# Substitutions in a nanobody against the heat shock protein HspQ

Target, HspQ from Pseudomonadota: MTTMDEKIASFGIGQVIHHREFNYRGVIFDVDAVFQGTEEWFQKNVGVGNPSKEEPWYHVLIDQDGRVAYVAERNLLADDPTEPVEHPLLENFFTGFNGDHYQARQTLN

Starting nanobody: QVQLVESGGGLVQAGGSLRLSCAASGFTSAIILEAWYRQAPGKEREWVAAIPVSGGRTKYADSVKGRFTISRDNAKNTVYLQMNSLKPEDTAVYYCYVSNYLDYWGQGTQVTVSA

The starting design lay across target strand residues Phe29, Asp30, His59, Val68 and Tyr70, helical Trp41, and loops carrying Asp65 to Arg67, Pro88 and Leu89. CDR1 and CDR2 gathered around the last two, while CDR3 reached the strands and Trp41.

All structures and binding changes here were computed, not measured. Numbering is sequential along each chain, and substituted residues are always the nanobody's.

## Leu33→Met/Ser54→Glu/Tyr101→His

According to the structural model, this variant decreased binding. Leu33 had packed against target Arg67, Pro88 and Leu89, Tyr101 had covered target Phe29, Asp30 and His59, and Ser54 had only grazed target Asn92. No reliable pose emerged to show the new contacts, and the starting design remained the running best.

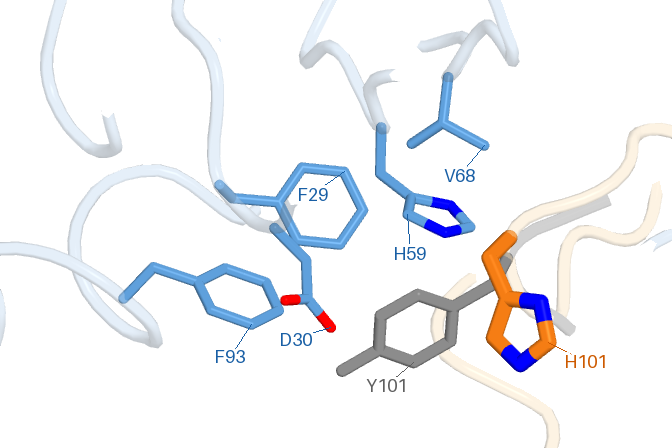
Tyr101→His near target Phe29, Asp30 and His59, with the old side chain gray, the new one orange and target residues blue. Only one of the repeated predictions is pictured each time, with dashes for its possible hydrogen bonds; the text follows the consensus of the predictions, so the two can differ.

## Leu33→Trp/Tyr101→Glu

For this pair, the predicted verdict was strongly unfavorable. The pose was uncertain, but tryptophan may have crowded the space Leu33 filled, and glutamate may have been repelled by target Asp30.

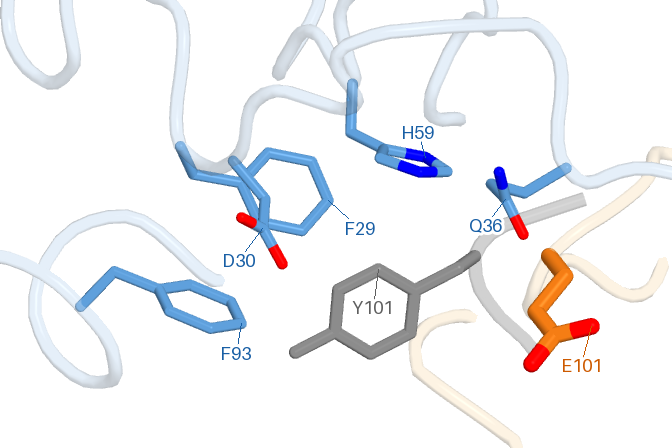
Tyr101→Glu, laid onto the earlier pose, near target Phe29, Asp30 and His59.

## Leu33→Tyr/Leu102→Asn/Tyr104→Lys

With these substitutions, the modelled complex was much weaker and had no dependable arrangement. Leu102 had contacted target Gly37, Trp41 and Tyr70, and Tyr104 had also leaned on Trp41. Polar replacements plausibly suited this aromatic surface poorly, though the ring at 33 may have contributed.

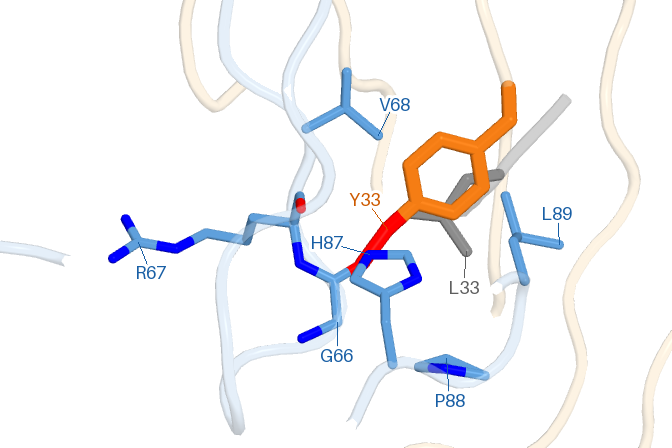
Leu33→Tyr near target Arg67, Pro88 and Leu89.

## Tyr97→Asn/Asp103→Ile

Once these changes were made, the predicted interaction was severely undermined. Tyr97 had rested on target Arg67 and hydrogen-bonded to the target Val68 backbone, while Asp103 had hydrogen-bonded to target Trp41. Asparagine has less reach and isoleucine's side chain cannot hydrogen-bond, but the model could not place the variant with confidence.

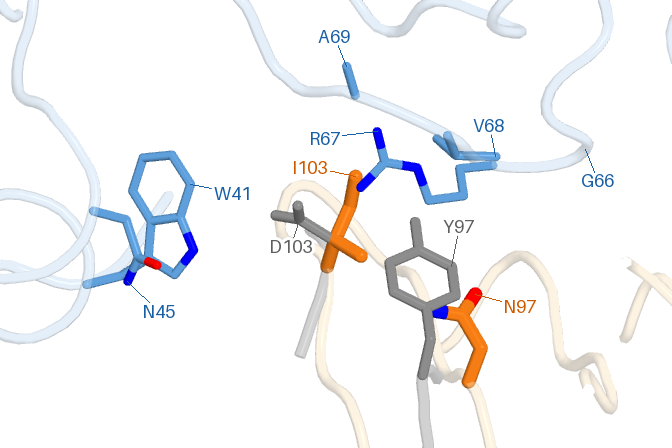
Tyr97→Asn/Asp103→Ile near target Trp41, Arg67 and Val68.

## Ser99→Lys/Tyr101→Leu/Tyr104→Val

For this variant, predicted affinity fell sharply, and the pose was unresolved. A long, charged side chain replaced the small Ser99 that had sat against target Val68, and two contacting rings were removed. Crowding and lost packing were both possible causes.

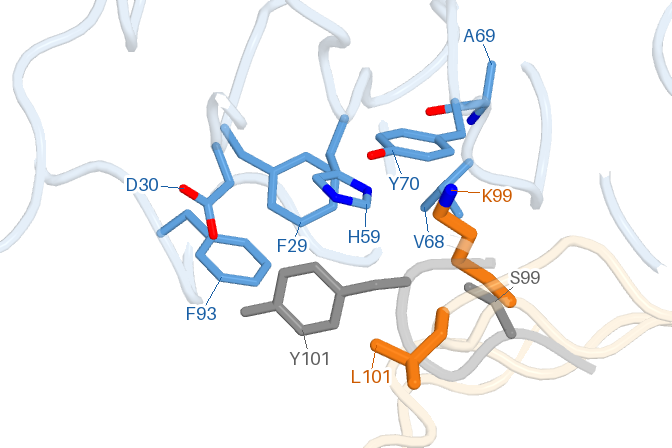
Ser99→Lys/Tyr101→Leu, laid onto the earlier pose, near target Phe29, His59 and Val68.

## Gly55→Val/Arg57→Gln/Tyr97→Arg

The model indicated greatly decreased binding, with no trustworthy pose. Gly55 and Arg57 had only brushed target Asn92 and Pro88, respectively. Arginine at 97 would bring a positive charge beside target Arg67, a likely liability, although it was not tested alone.

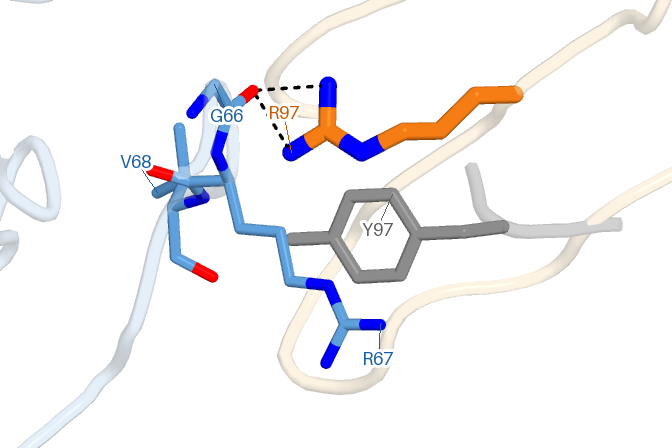
Tyr97→Arg near target Gly66, Arg67 and Val68.

## Tyr101→His

The computed verdict on this single substitution was unfavorable. Although the pose was again uncertain, the result suggested that the smaller, more polar ring could not replace tyrosine against target Phe29, Asp30 and His59. This change could by itself account for the first variant's decline.

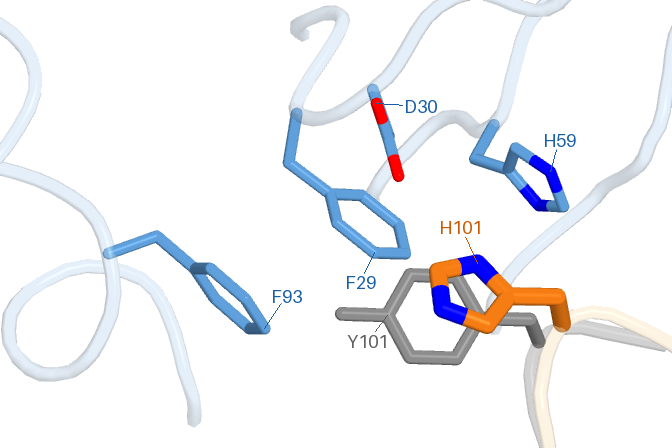
Tyr101→His near target Phe29, Asp30, His59 and Phe93.

## Pro52→Val/Arg57→Lys/Ser99→Ala

When these were introduced, the predicted complex was tighter. Val52 kept proline's packing on target Pro88 and Leu89, and Lys57 formed a salt bridge with target Glu91, where arginine had merely skimmed Pro88. Ala99 touched target Val68 only lightly, and binder Ile32 lost contact with target Phe29. The salt bridge may have helped, but no substitution was isolated. All three were carried into the new running best.

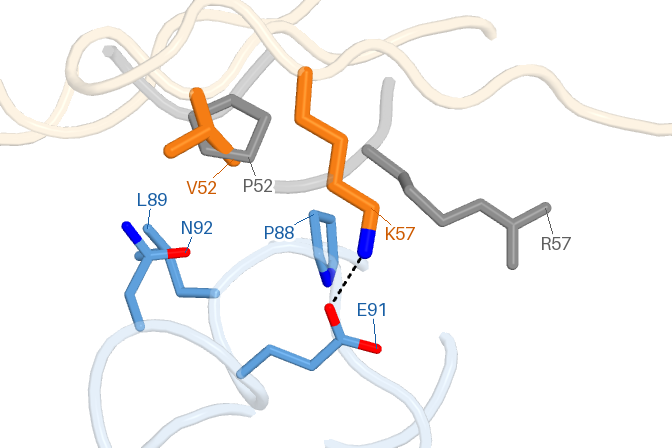
Pro52→Val/Arg57→Lys near target Pro88, Leu89 and Glu91.

## Tyr101→Ser

With serine here, the modelled interaction was undermined. The backbone hydrogen bond to target His59 survived, but packing on target Phe29, Asp30, His59 and Phe93 vanished. Binder Tyr37 also lost contacts, while Ala99 settled against target Val68. The tyrosine ring therefore appeared to supply something the backbone bond could not.

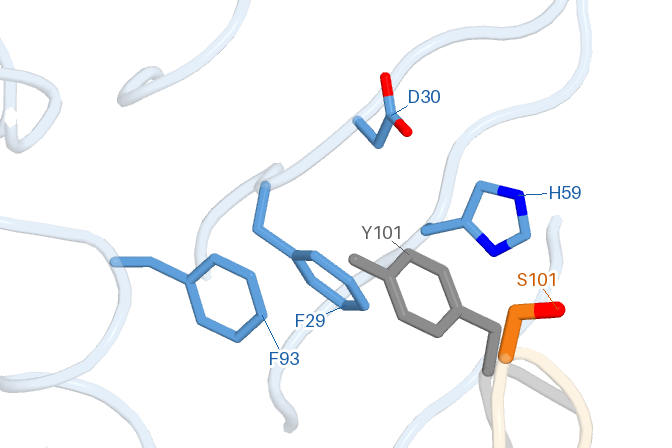
Tyr101→Ser near target Phe29, Asp30, His59 and Phe93.

## Leu102→Trp/Asp103→Glu

For this pair, predicted affinity rose greatly over the running best. Trp102 retained leucine's contacts with target Gly37, Trp41 and Tyr70 and added Gln36 and His59, as befits a broad ring on an aromatic surface. The longer Glu103 traded a backbone hydrogen bond to target Trp41 for a salt bridge with target Arg67.

Elsewhere, binder Ile32 gained target Phe93, while binder Tyr37 and Tyr104 lost contacts. Either substitution, or both, could have driven the gain, and both were kept.

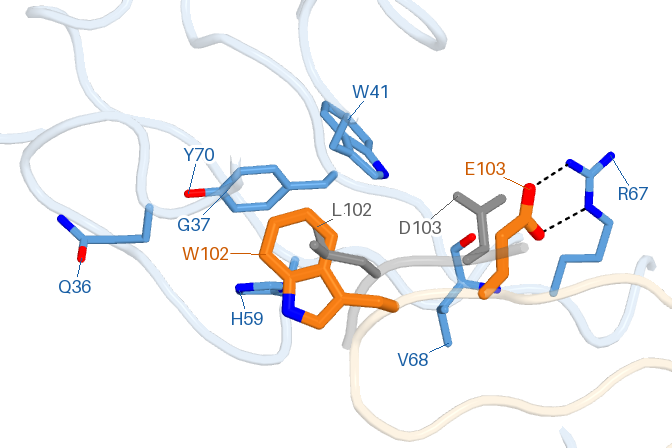
Leu102→Trp/Asp103→Glu near target Gln36, Trp41, His59, Arg67 and Tyr70.

## Ile32→Leu

According to the model, this substitution increased binding, and it joined the running best. Leucine packed on target Leu89 and Phe93, just as isoleucine had. Binder Tyr37 shifted its hydrogen bond from the backbone of target Asp65 to the side chain and gained another to the target Gly66 backbone. Leucine's different branching may have seated the nanobody better, though its own contacts did not explain the gain.

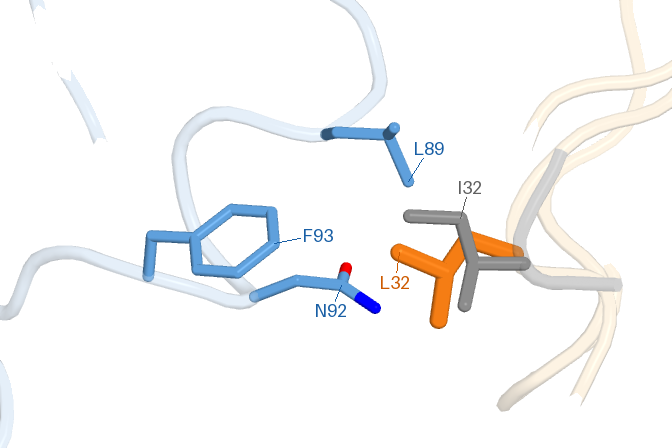
Ile32→Leu near target Leu89, Asn92 and Phe93.

## Leu33→Gly

For glycine at 33, the predicted verdict was unfavorable. Leucine had packed on target Pro88 and Leu89, whereas glycine scarcely reached Leu89. Removing the side chain probably left this hydrophobic patch uncovered.

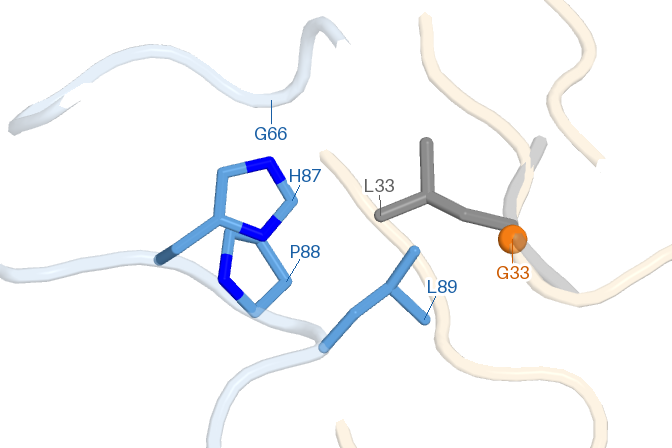
Leu33→Gly near target Pro88 and Leu89.

## Leu32→Ile/Ser54→Phe/Glu103→Met

With this trio, the computed complex was far weaker and could not be placed reliably. It reversed the helpful change at 32, added bulk near target Asn92, and removed the charge that paired with target Arg67. These effects could not be separated.

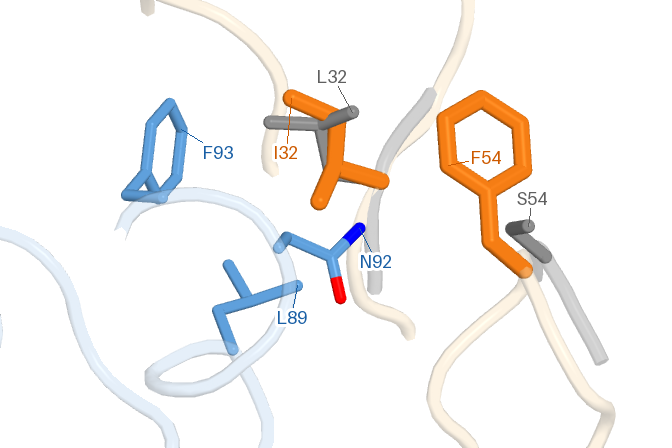
Leu32→Ile/Ser54→Phe, laid onto the earlier pose, near target Leu89, Asn92 and Phe93.

## Ser54→Thr/Lys59→Arg

After these changes, the predicted interaction was preserved at about the level of the running best, which stayed in place. Thr54 made no consistent contact, where serine had just grazed target Asn92. Arg59 packed on target Pro88 as lysine had, presumably because both offer a long aliphatic stem.

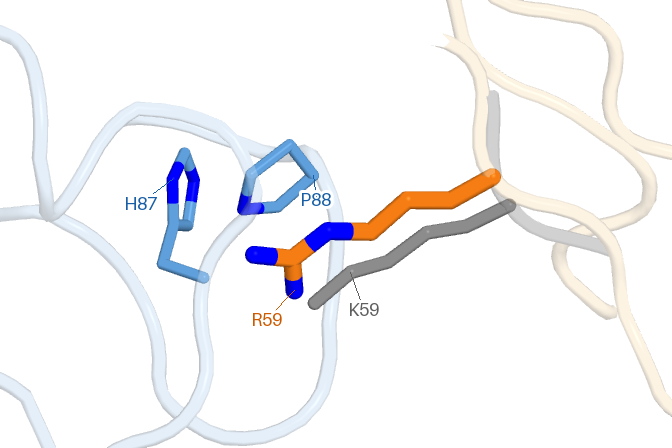
Lys59→Arg near target His87 and Pro88.

## Leu32→Val/Val52→Phe/Lys59→Arg

For this variant, modelled affinity fell steeply, leaving no credible pose. Since Arg59 had just been tolerated, the other substitutions were likelier causes. Valine may have fallen short of target Leu89 and Phe93, and phenylalanine may have crowded target Pro88 and Leu89.

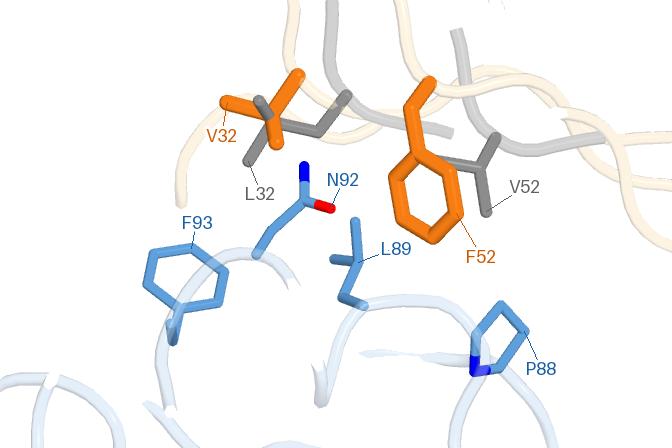
Leu32→Val/Val52→Phe near target Pro88, Leu89 and Phe93.

## Tyr97→His/Glu103→Arg

The model predicted a large decrease in binding and settled on no firm pose. Both original residues had engaged target Arg67. Reversing the charge at 103 probably turned attraction into repulsion, and histidine may not have reached the target Val68 backbone.

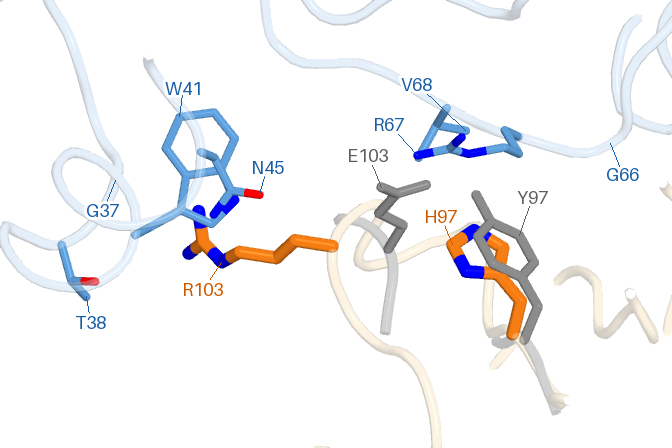
Tyr97→His/Glu103→Arg, laid onto the earlier pose, near target Trp41, Arg67 and Val68.

## Leu33→Gln/Tyr101→Pro/Trp102→Phe

Here the computed verdict was heavily unfavorable. Gln33 hydrogen-bonded to the target Gly66 backbone and kept Leu89, but lost Pro88. Pro101, which lacks an amide hydrogen, lost the backbone bond to target His59 and the packing on Asp30 and Phe93. Phe102 no longer reached target Gln36. Together these losses apparently outweighed the new bond.

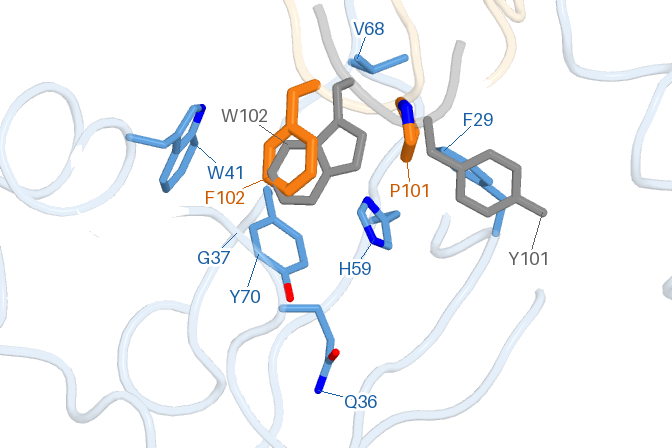
Tyr101→Pro/Trp102→Phe near target Phe29, Gln36, Trp41, His59 and Tyr70.

## The final design

The overall best carried Ile32→Leu/Pro52→Val/Arg57→Lys/Ser99→Ala/Leu102→Trp/Asp103→Glu. It had a confidently modelled interface and was predicted to bind far better than the start.

Final sequence: QVQLVESGGGLVQAGGSLRLSCAASGFTSAILLEAWYRQAPGKEREWVAAIVVSGGKTKYADSVKGRFTISRDNAKNTVYLQMNSLKPEDTAVYYCYVANYWEYWGQGTQVTVSA

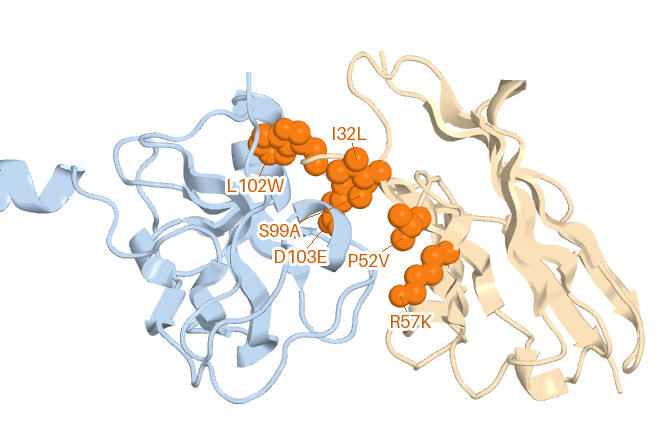
The whole final complex, with the target pale blue, the nanobody pale orange and the changed side chains as orange spheres.

## What HspQ wants from a binder

The predictions favored large aromatics in CDR3: Tyr101 over target Phe29, Asp30, His59 and Phe93, and Trp102 against target Gln36, Gly37, Trp41, His59 and Tyr70. Around target Arg67 they favored an acidic Glu103, with binder Tyr37, Tyr97 and Trp105 packing alongside and the two tyrosines supplying hydrogen bonds.

Target Pro88, Leu89 and Phe93 were best served by medium aliphatic side chains, namely Leu32, Leu33 and Val52. Position 99 stayed small against target Val68, and binder position 59 accepted lysine or arginine. The salt bridge from Lys57 was not among the final contacts, so its value remained uncertain.

The clearest changes to avoid were shrinking Tyr101 and stripping the side chain from Leu33. On evidence from combined substitutions only, the predictions also disfavored replacing Tyr97, placing positive charge near target Arg67, and putting bulky rings at 33 or 52.